Minibinder variants against a TriTu family immunity protein from Micromonospora

Target sequence: MSAELLKSFSYWVEEARPELVKEGFTVDVSVSPPGRPKPSIGVYLQLGERGSFLTLWESGECQLSTVDYASGSDPVESFCQVGSGDDLKRLLGLALSWSRGSPT

Starting binder: NKEEEEREFERLAEDFLDQANELVKKLKDPKLIELFKKLAKLQVRRFEKKGFNVESFEEFIEELLEELEQ

Predicted starting complex, target first:
Amino acid sequence: MSAELLKSFSYWVEEARPELVKEGFTVDVSVSPPGRPKPSIGVYLQLGERGSFLTLWESGECQLSTVDYASGSDPVESFCQVGSGDDLKRLLGLALSWSRGSPT
Amino acid sequence: NKEEEEREFERLAEDFLDQANELVKKLKDPKLIELFKKLAKLQVRRFEKKGFNVESFEEFIEELLEELEQ
């Protein structure tokens, strides 16, 4: 279950990367160091002055942080539990909408 | 068990900041250093809100900040 969530997340991000980069996004993927008891993947997305950092652990914990560099406001954090690929797509969609100008 | 909950919370927070730190080092953008500092501050607030001890966590944060300042 959990290892498949990380693979799905990674796959979805890599599938979207070419179009996101064409749109102007910075896309960066970071994996946890080897040997950690609970593997995780972090994804950073930025378009213009709006960025987001989304971290998923293999057991389904997820943290989304959004930031507006133009305003200087503190990042906004959300925490949730992810159980499916649909949950991942929804969370990534929130991060993308944030960068494209939607309110949080 | 509250002690187990605190250890797991600390481990996840440390993993999160480790990944944010790797992002900052990879991209080498000064805006990301400021983001890292803000994210670290929010994690400390989360510790305080739960009544967990923050001293060792703040030491961990300072070590990461020293790495970024090189």
């Amino acid at each position: 279950m959990s290892a498949e969530l990380l693979k799905s997340f990674s796959y979805w991000v890599e599938e979207a990367r070419p179009e996101l980069v064409k749109e102007g996004f910075t896309v960066d993927v970071s994996v946890s160091p080897p040997g950690r008891p609970k593997p995780s993947i972090g994804v950073y997305l930025q378009l213009g002055e709006r960025g987001s950092f989304l971290t998923l652990w293999e057991s389904g914990e997820c943290q989304l942080s959004t930031v507006d560099y133009a305003s200087g406001s503190d990042p906004v954090e959300s925490f949730c539990q992810v159980g499916s690929g649909d949950d991942l797509k929804r969370l990534l969609g929130l991060a993308l909408s944030w960068s494209r100008g939607s309110p949080t | 068990n509250k002690e187990e909950e605190e250890r797991e919370f600390e481990r996840l927070a440390e993993d999160f900041l480790d990944q944010a730190n790797e992002l900052v080092k990879k991209l080498k953008d000064p805006k990301l250093i400021e983001l890292f500092k803000k994210l670290a501050k929010l994690q400390v607030r989360r510790f305080e809100k739960k009544g967990f001890n923050v001293e060792s966590f703040e030491e961990f944060i300072e070590e990461l900040l020293e790495e970024l300042e090189q």

All structures and binding outcomes described here were computed, and none came from an experiment.

1. The first variant put tryptophan in place of the binder's Phe16, asparagine in place of Gln19 and isoleucine in place of Leu42. Phe16 had rested on the target's Phe53, Trp57 and Gln63, Gln19 had hydrogen-bonded to its Ser40 and Gly42 backbone, and Leu42 had touched its Pro75 and Glu77. Predicted binding was reduced. No reliable bound structure emerged, leaving the cause unclear.

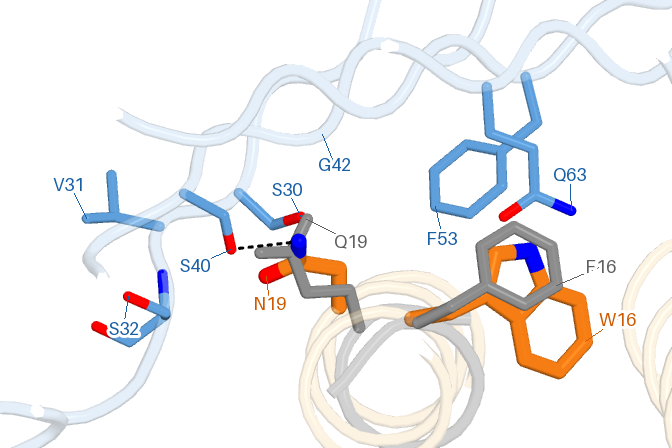
Asparagine at 19 and tryptophan at 16 (orange, old side chains gray) near target Ser40, Gly42 and Phe53 (blue). These views use one predicted model apiece and draw its polar contacts as dashes; some don't hold up in repeat predictions, and the text doesn't count them.

2. Alanine went in place of the binder's Leu42, which lay against the target's Pro75 and Glu77. Predicted binding was essentially unchanged. Alanine only grazed Glu77, and binder Gln43 lost its hydrogen bond to that residue, suggesting that neither contact mattered much.

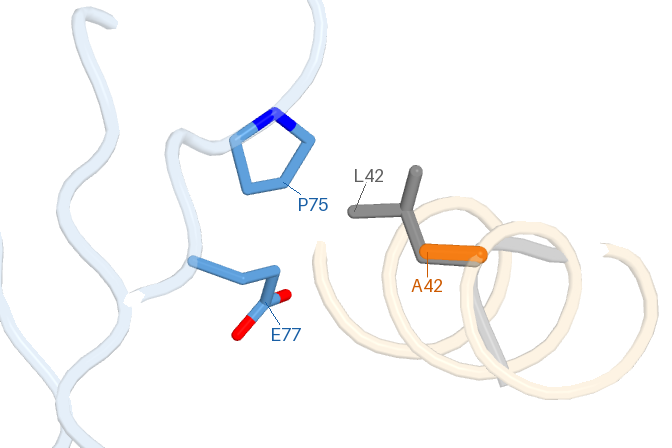
Alanine in place of Leu42, with target Pro75 and Glu77.

3. The binder received glutamine in place of Asp18, valine in place of Lys26 and lysine in place of Leu42. Asp18 had paired with target Arg36, Lys26 with target Asp28 and the Val29 backbone, and Leu42 had touched target Pro75 and Glu77. The variant ranked lower. Its placement was uncertain, though giving up both salt bridges may have hurt.

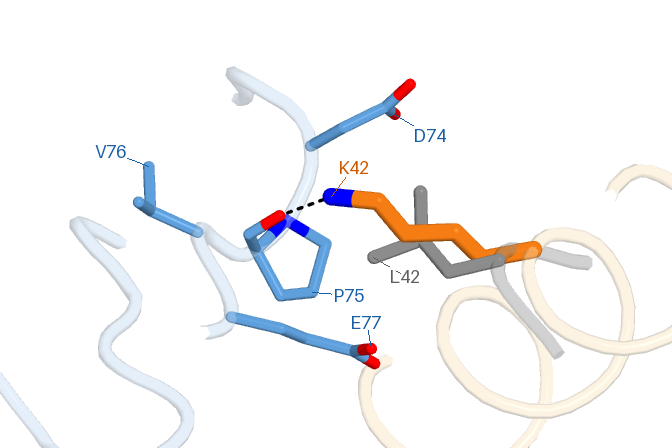
Lysine in place of Leu42, near target Asp74, Pro75 and Glu77.

4. This binder had tyrosine in place of Phe16, glutamate in place of Lys26 and tyrosine in place of Arg46. The old residues had met the target at Phe53, Trp57 and Gln63, at Asp28 and Val29, and at Phe79, respectively. The predicted effect was negative, with no dependable binding position. Repulsion between the new glutamate and target Asp28 was one possible cause.

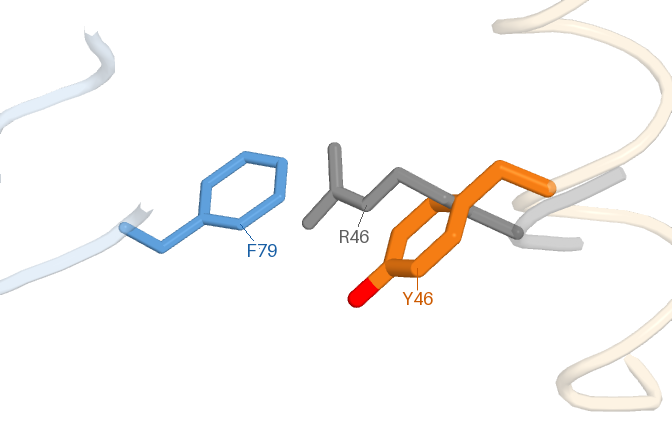
Tyrosine in place of Arg46 near target Phe79, with the variant overlaid on the earlier design's pose.

5. Histidine went in place of binder Asp15, leucine in place of Phe16 and tyrosine in place of Leu42. Asp15 had paired with target Arg36 and, like Phe16, leaned on target Trp57, while Leu42 had touched target Pro75 and Glu77. Predicted binding was sharply reduced, and the model could not place the binder confidently. Removing an acid and a ring from neighboring positions may have undermined the patch around Trp57.

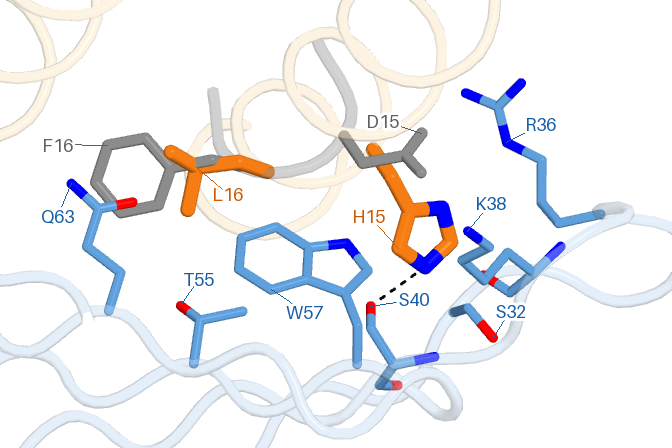
Histidine at 15 and leucine at 16, near target Arg36, Trp57 and Gln63.

6. The only swap was histidine in place of binder Gln19, whose amide had hydrogen-bonded to the target's Ser40 and Gly42 backbone. The modelled interaction got much stronger, and this became the best design so far. Histidine kept a bond to Ser40, added bonds to the side chain and backbone of target Ser30, and nestled against target Val31, Ser32, Ile41, Gly42 and Phe53. Its flat, polar ring probably filled the space over the small glycine while satisfying the serines around it.

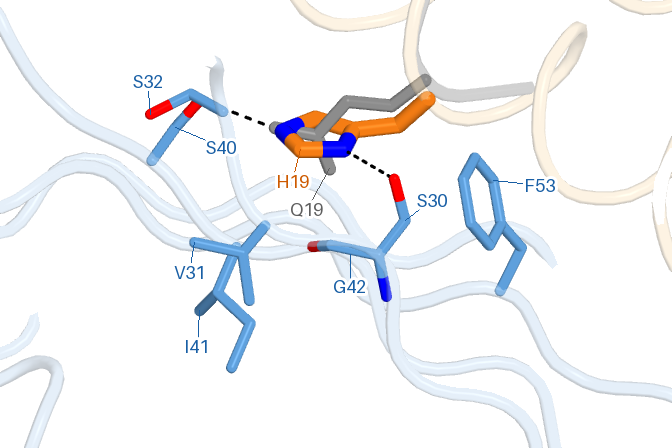
Histidine in place of Gln19, among target Ser30, Ser40, Gly42 and Phe53.

7. Valine went in place of binder Leu32, which had sat on target Tyr44. The swap was predicted to be tolerated but was not kept. Valine merely brushed target Tyr44 and Tyr69, while binder Leu35 gained contact with Tyr69, perhaps compensating.

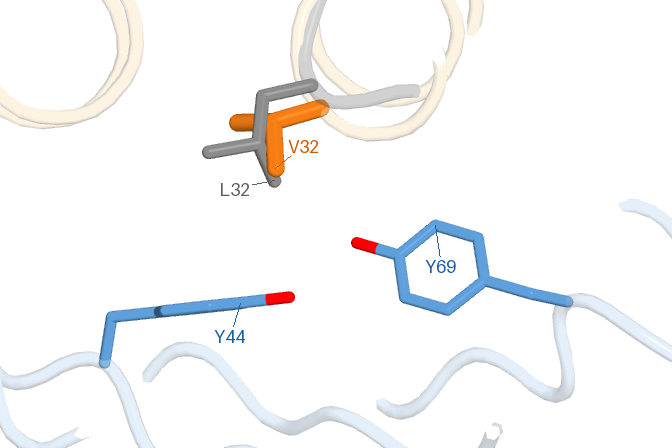
Valine in place of Leu32, with target Tyr44 and Tyr69.

8. The binder took tyrosine in place of Leu23, aspartate in place of Leu35 and methionine in place of Leu39. Leu23 had touched target Asp28 and Tyr44, Leu35 target Val67 and Pro75, and Leu39 that same proline. The combination was predicted to be highly damaging. Tyrosine kept the old partners, but aspartate shifted to target Tyr69 and methionine to target Phe53, and binder His19 lost its bond to the target's Ser30 backbone. A charge facing a nonpolar patch was a plausible culprit, though it was never tried alone.

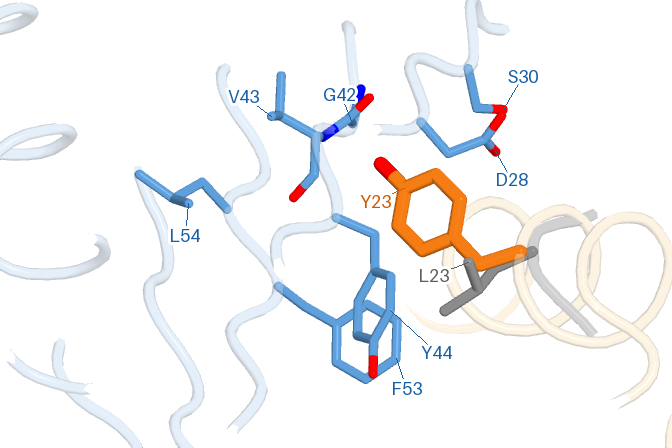
Tyrosine in place of Leu23, near target Asp28, Tyr44 and Phe53.

9. Isoleucine went in place of binder Phe16, arginine in place of Leu32 and tryptophan in place of Leu35. On the target, these had covered Phe53, Trp57 and Gln63, then Tyr44, then Val67 and Pro75. The variant ranked lower. Arginine paired with target Asp28 and tryptophan reached target Tyr44, Phe53 and Tyr69, but isoleucine left Phe53, and binder Leu27 and Leu39 lost their packing. The new shapes may have disturbed the fit nearby.

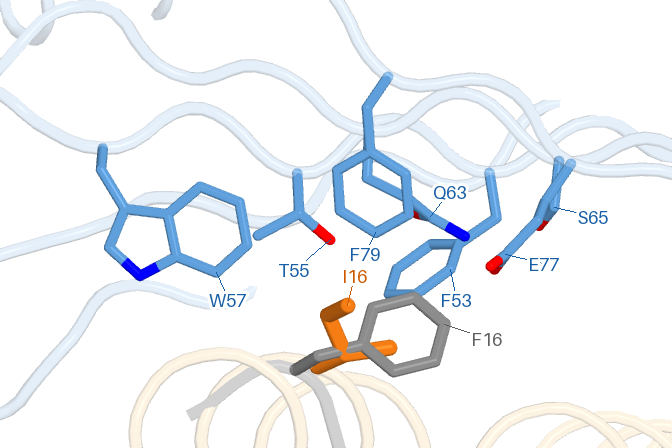
Isoleucine in place of Phe16, near target Phe53, Trp57 and Phe79.

10. This binder carried lysine in place of Leu12, histidine in place of Leu23 and phenylalanine in place of Leu39. The leucines had touched target Trp57, target Asp28 and Tyr44, and target Pro75, respectively. Predicted binding stayed level, and the swaps were dropped. Lysine paired with target Glu61, histidine hydrogen-bonded to Asp28, and phenylalanine added target Phe53 and Ser65. Binder Phe16, however, came away from Phe53 and Trp57, possibly cancelling those gains.

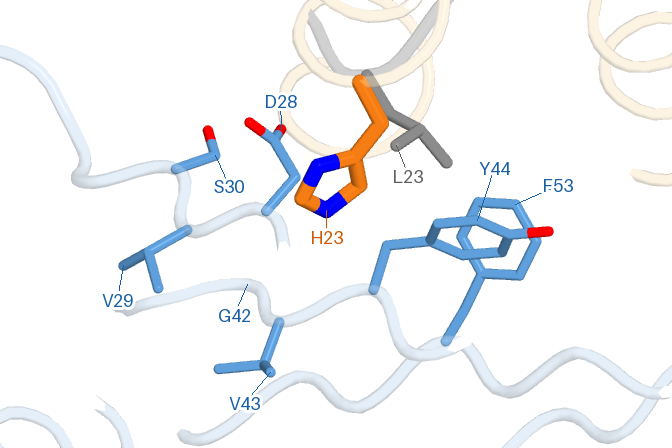
Histidine in place of Leu23, near target Asp28, Ser30 and Tyr44.

11. Asparagine went in place of binder Asp18, leucine in place of Ala20 and methionine in place of Leu32. Their target partners had been Arg36, Phe53 and Tyr44, in that order. The predicted effect was positive, and all three swaps were carried forward. Asparagine made no lasting contact, so the old salt bridge was apparently dispensable. Leucine and methionine kept their positions' partners, and binder Leu23 regained Phe53. Fuller nonpolar cover of that ring may have helped, but no swap was isolated.

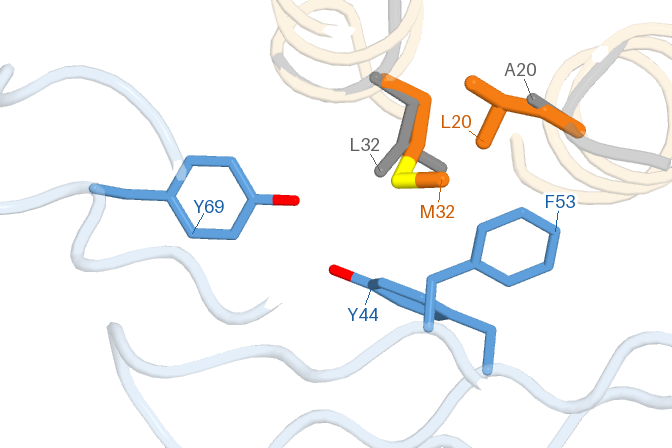
Methionine at 32 and leucine at 20, with target Tyr44, Phe53 and Tyr69.

12. The binder received serine in place of Arg11, isoleucine in place of Leu23 and arginine in place of Lys31. Arg11 had skimmed target Arg36 and Pro37, Leu23 had lain across target Asp28 to Ser30, Tyr44 and Phe53, and Lys31 had paired with target Glu49 while touching Tyr69. Predicted binding improved, making this the best design so far. Serine hydrogen-bonded to Arg36 through side chain and backbone, and binder Glu14 gained a salt bridge to it, while the other swaps largely preserved their contacts. Clearing a positive charge from beside Arg36 was a likely contributor.

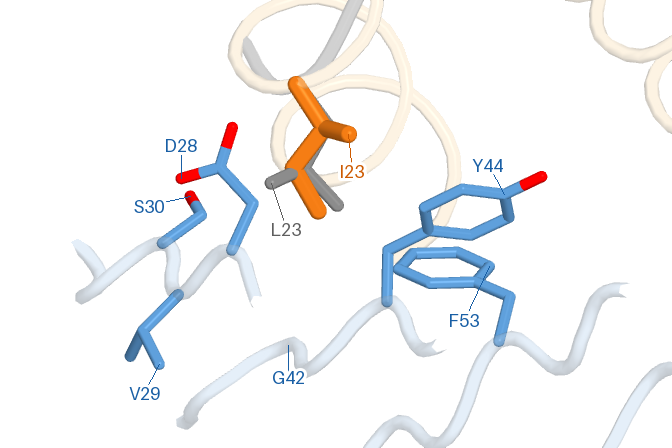
Isoleucine in place of Leu23, against target Asp28, Ser30, Tyr44 and Phe53.

13. Arginine went in place of binder Ser11, leucine in place of Phe16 and aspartate in place of Glu22. Ser11 had bonded to target Arg36, Phe16 had covered target Phe53, Trp57 and Gln63, and Glu22 had scarcely reached target Ser30. The modelled interaction got weaker. Aspartate hydrogen-bonded to Ser30, but arginine retained only the backbone bond to Arg36 and leucine lost Trp57. Either loss could have contributed.

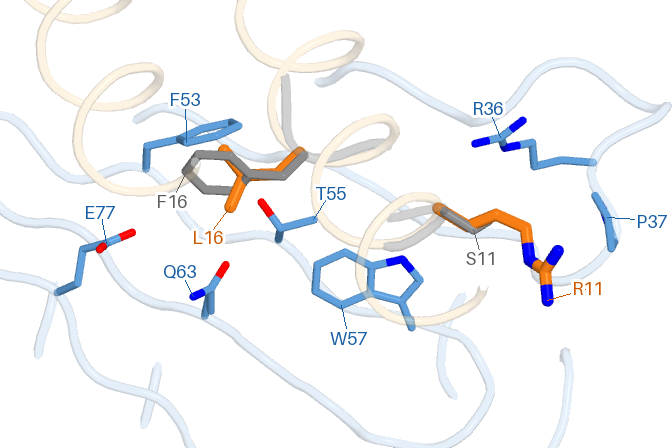
Leucine at 16 and arginine at 11, near target Arg36, Phe53 and Trp57.

14. Lysine in place of binder Leu12, which rested on target Trp57, was tried alone. The variant ranked about the same and was not adopted. Lysine kept Trp57 and paired with target Glu61, but it sat near the like-charged target Lys38, and binder Phe16 slipped off Trp57. These effects seemed to balance.

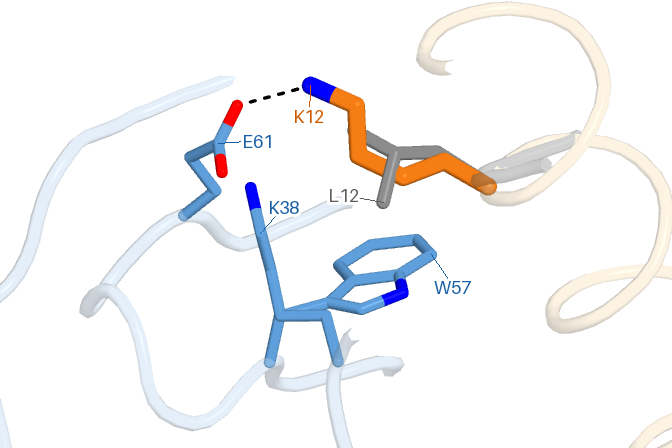
Lysine in place of Leu12, with target Lys38, Trp57 and Glu61.

15. This binder had tyrosine in place of Leu12, phenylalanine in place of Leu39 and glutamate in place of Arg46. The old residues had touched target Trp57, target Ser65, Pro75 and Glu77, and target Phe79, respectively. The predicted effect was strongly negative. Tyrosine hydrogen-bonded to target Lys38 and Glu61, but binder Glu8 lost its salt bridge to Lys38 and binder Phe16 left Trp57. Phenylalanine kept the old contacts, while glutamate found no steady partner. Crowding at 12 or an acid near target Glu77 may have been responsible.

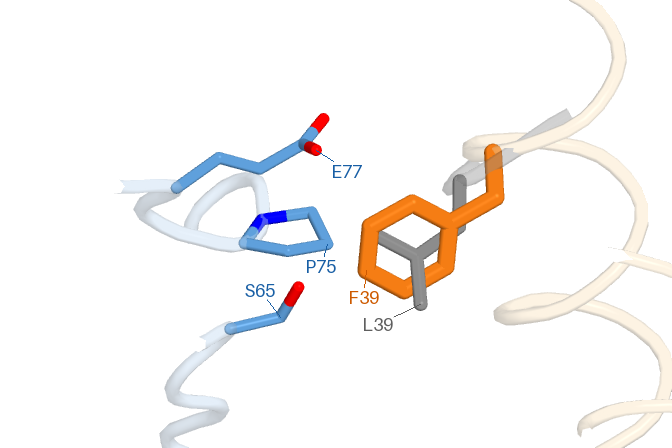
Phenylalanine in place of Leu39, with target Ser65, Pro75 and Glu77.

16. Valine went in place of binder Met32, which lay on target Tyr44. Predicted binding was unchanged, and methionine stayed. Valine also reached Tyr44, suggesting that the gain in variant 11 did not depend on methionine.

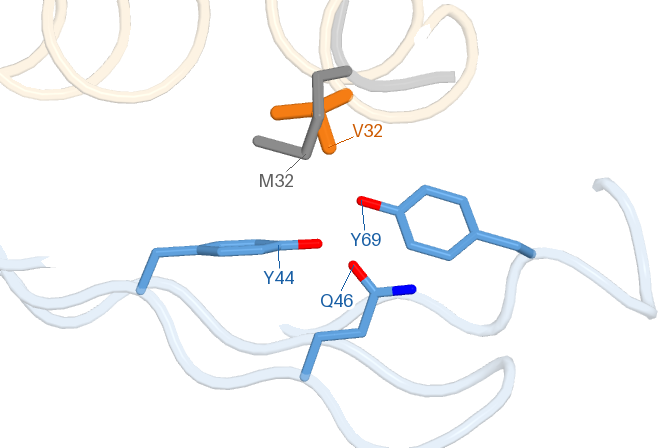
Valine in place of Met32, near target Tyr44, Gln46 and Tyr69.

17. The binder took lysine in place of Leu12, valine in place of Met32 and asparagine in place of Leu42, positions that had touched target Trp57, Tyr44 and Glu77. The set was predicted to be tolerated, without displacing the best design so far. Lysine again paired with target Glu61 near target Lys38, and valine held Tyr44. Asparagine hydrogen-bonded to Glu77 as binder Gln43 let go, apparently an even trade.

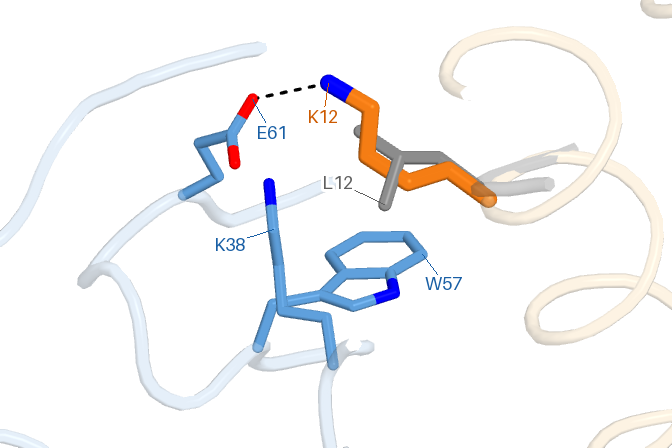
Lysine in place of Leu12, beside target Lys38, Trp57 and Glu61.

18. Aspartate went in place of binder Glu8, which had paired with target Lys38 while lying near target Glu61. The predicted effect was neutral, and glutamate remained. The shorter acid made no consistent contact, so it probably gave up attraction and repulsion together.

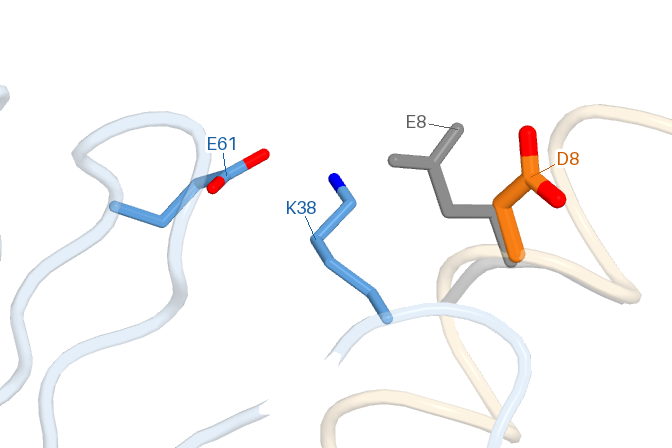
Aspartate in place of Glu8, with target Lys38 and Glu61.

19. Asparagine went in place of binder Leu42, which had leaned on target Glu77. The variant ranked about the same and was not kept. Asparagine again took over from binder Gln43 in bonding to Glu77, which likely left no net gain.

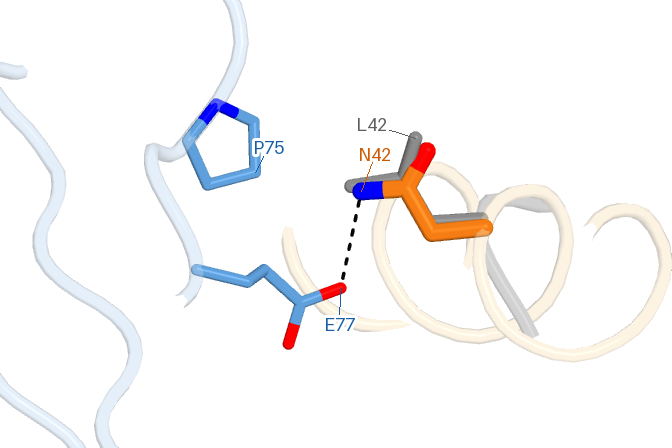
Asparagine in place of Leu42, with target Pro75 and Glu77.

Variant 12 was the best overall, with a confidently modelled interface and predicted binding far above that of the start. It carried Ser11, Asn18, His19, Leu20, Ile23, Arg31 and Met32 as swaps.

Final binder: NKEEEEREFESLAEDFLNHLNEIVKKLKDPRMIELFKKLAKLQVRRFEKKGFNVESFEEFIEELLEELEQ

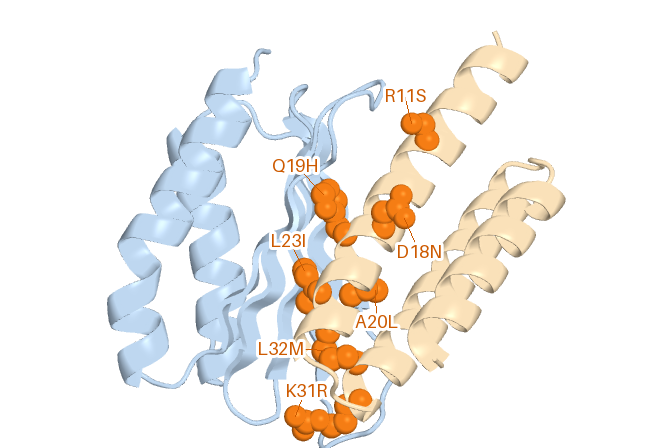
The final complex, with the target pale blue, the binder pale orange and the swapped side chains as orange spheres.

The predictions favored, most clearly, histidine at binder position 19, lying over target Gly42 and bonding to target Ser30 and Ser40. Around it they favored nonpolar side chains: Phe16, Leu20 and Ile23 on target Phe53, and Leu35 on target Val67 and Pro75. Every variant that replaced Phe16 or Leu35 ranked lower, although each included other swaps.

At the edges, the favored design offered target Arg36 a small polar residue at 11 and acids at 14 and 15, and kept bases at 26 and 31 opposite target Asp28 and Glu49. Modest changes at binder positions 8, 12, 32 and 42 made little predicted difference, even when they added a salt bridge or hydrogen bond. On the evidence of combined swaps only, the things to avoid were arginine at 11, acids at 26, 35 or 46, and tyrosine at 12 or 23.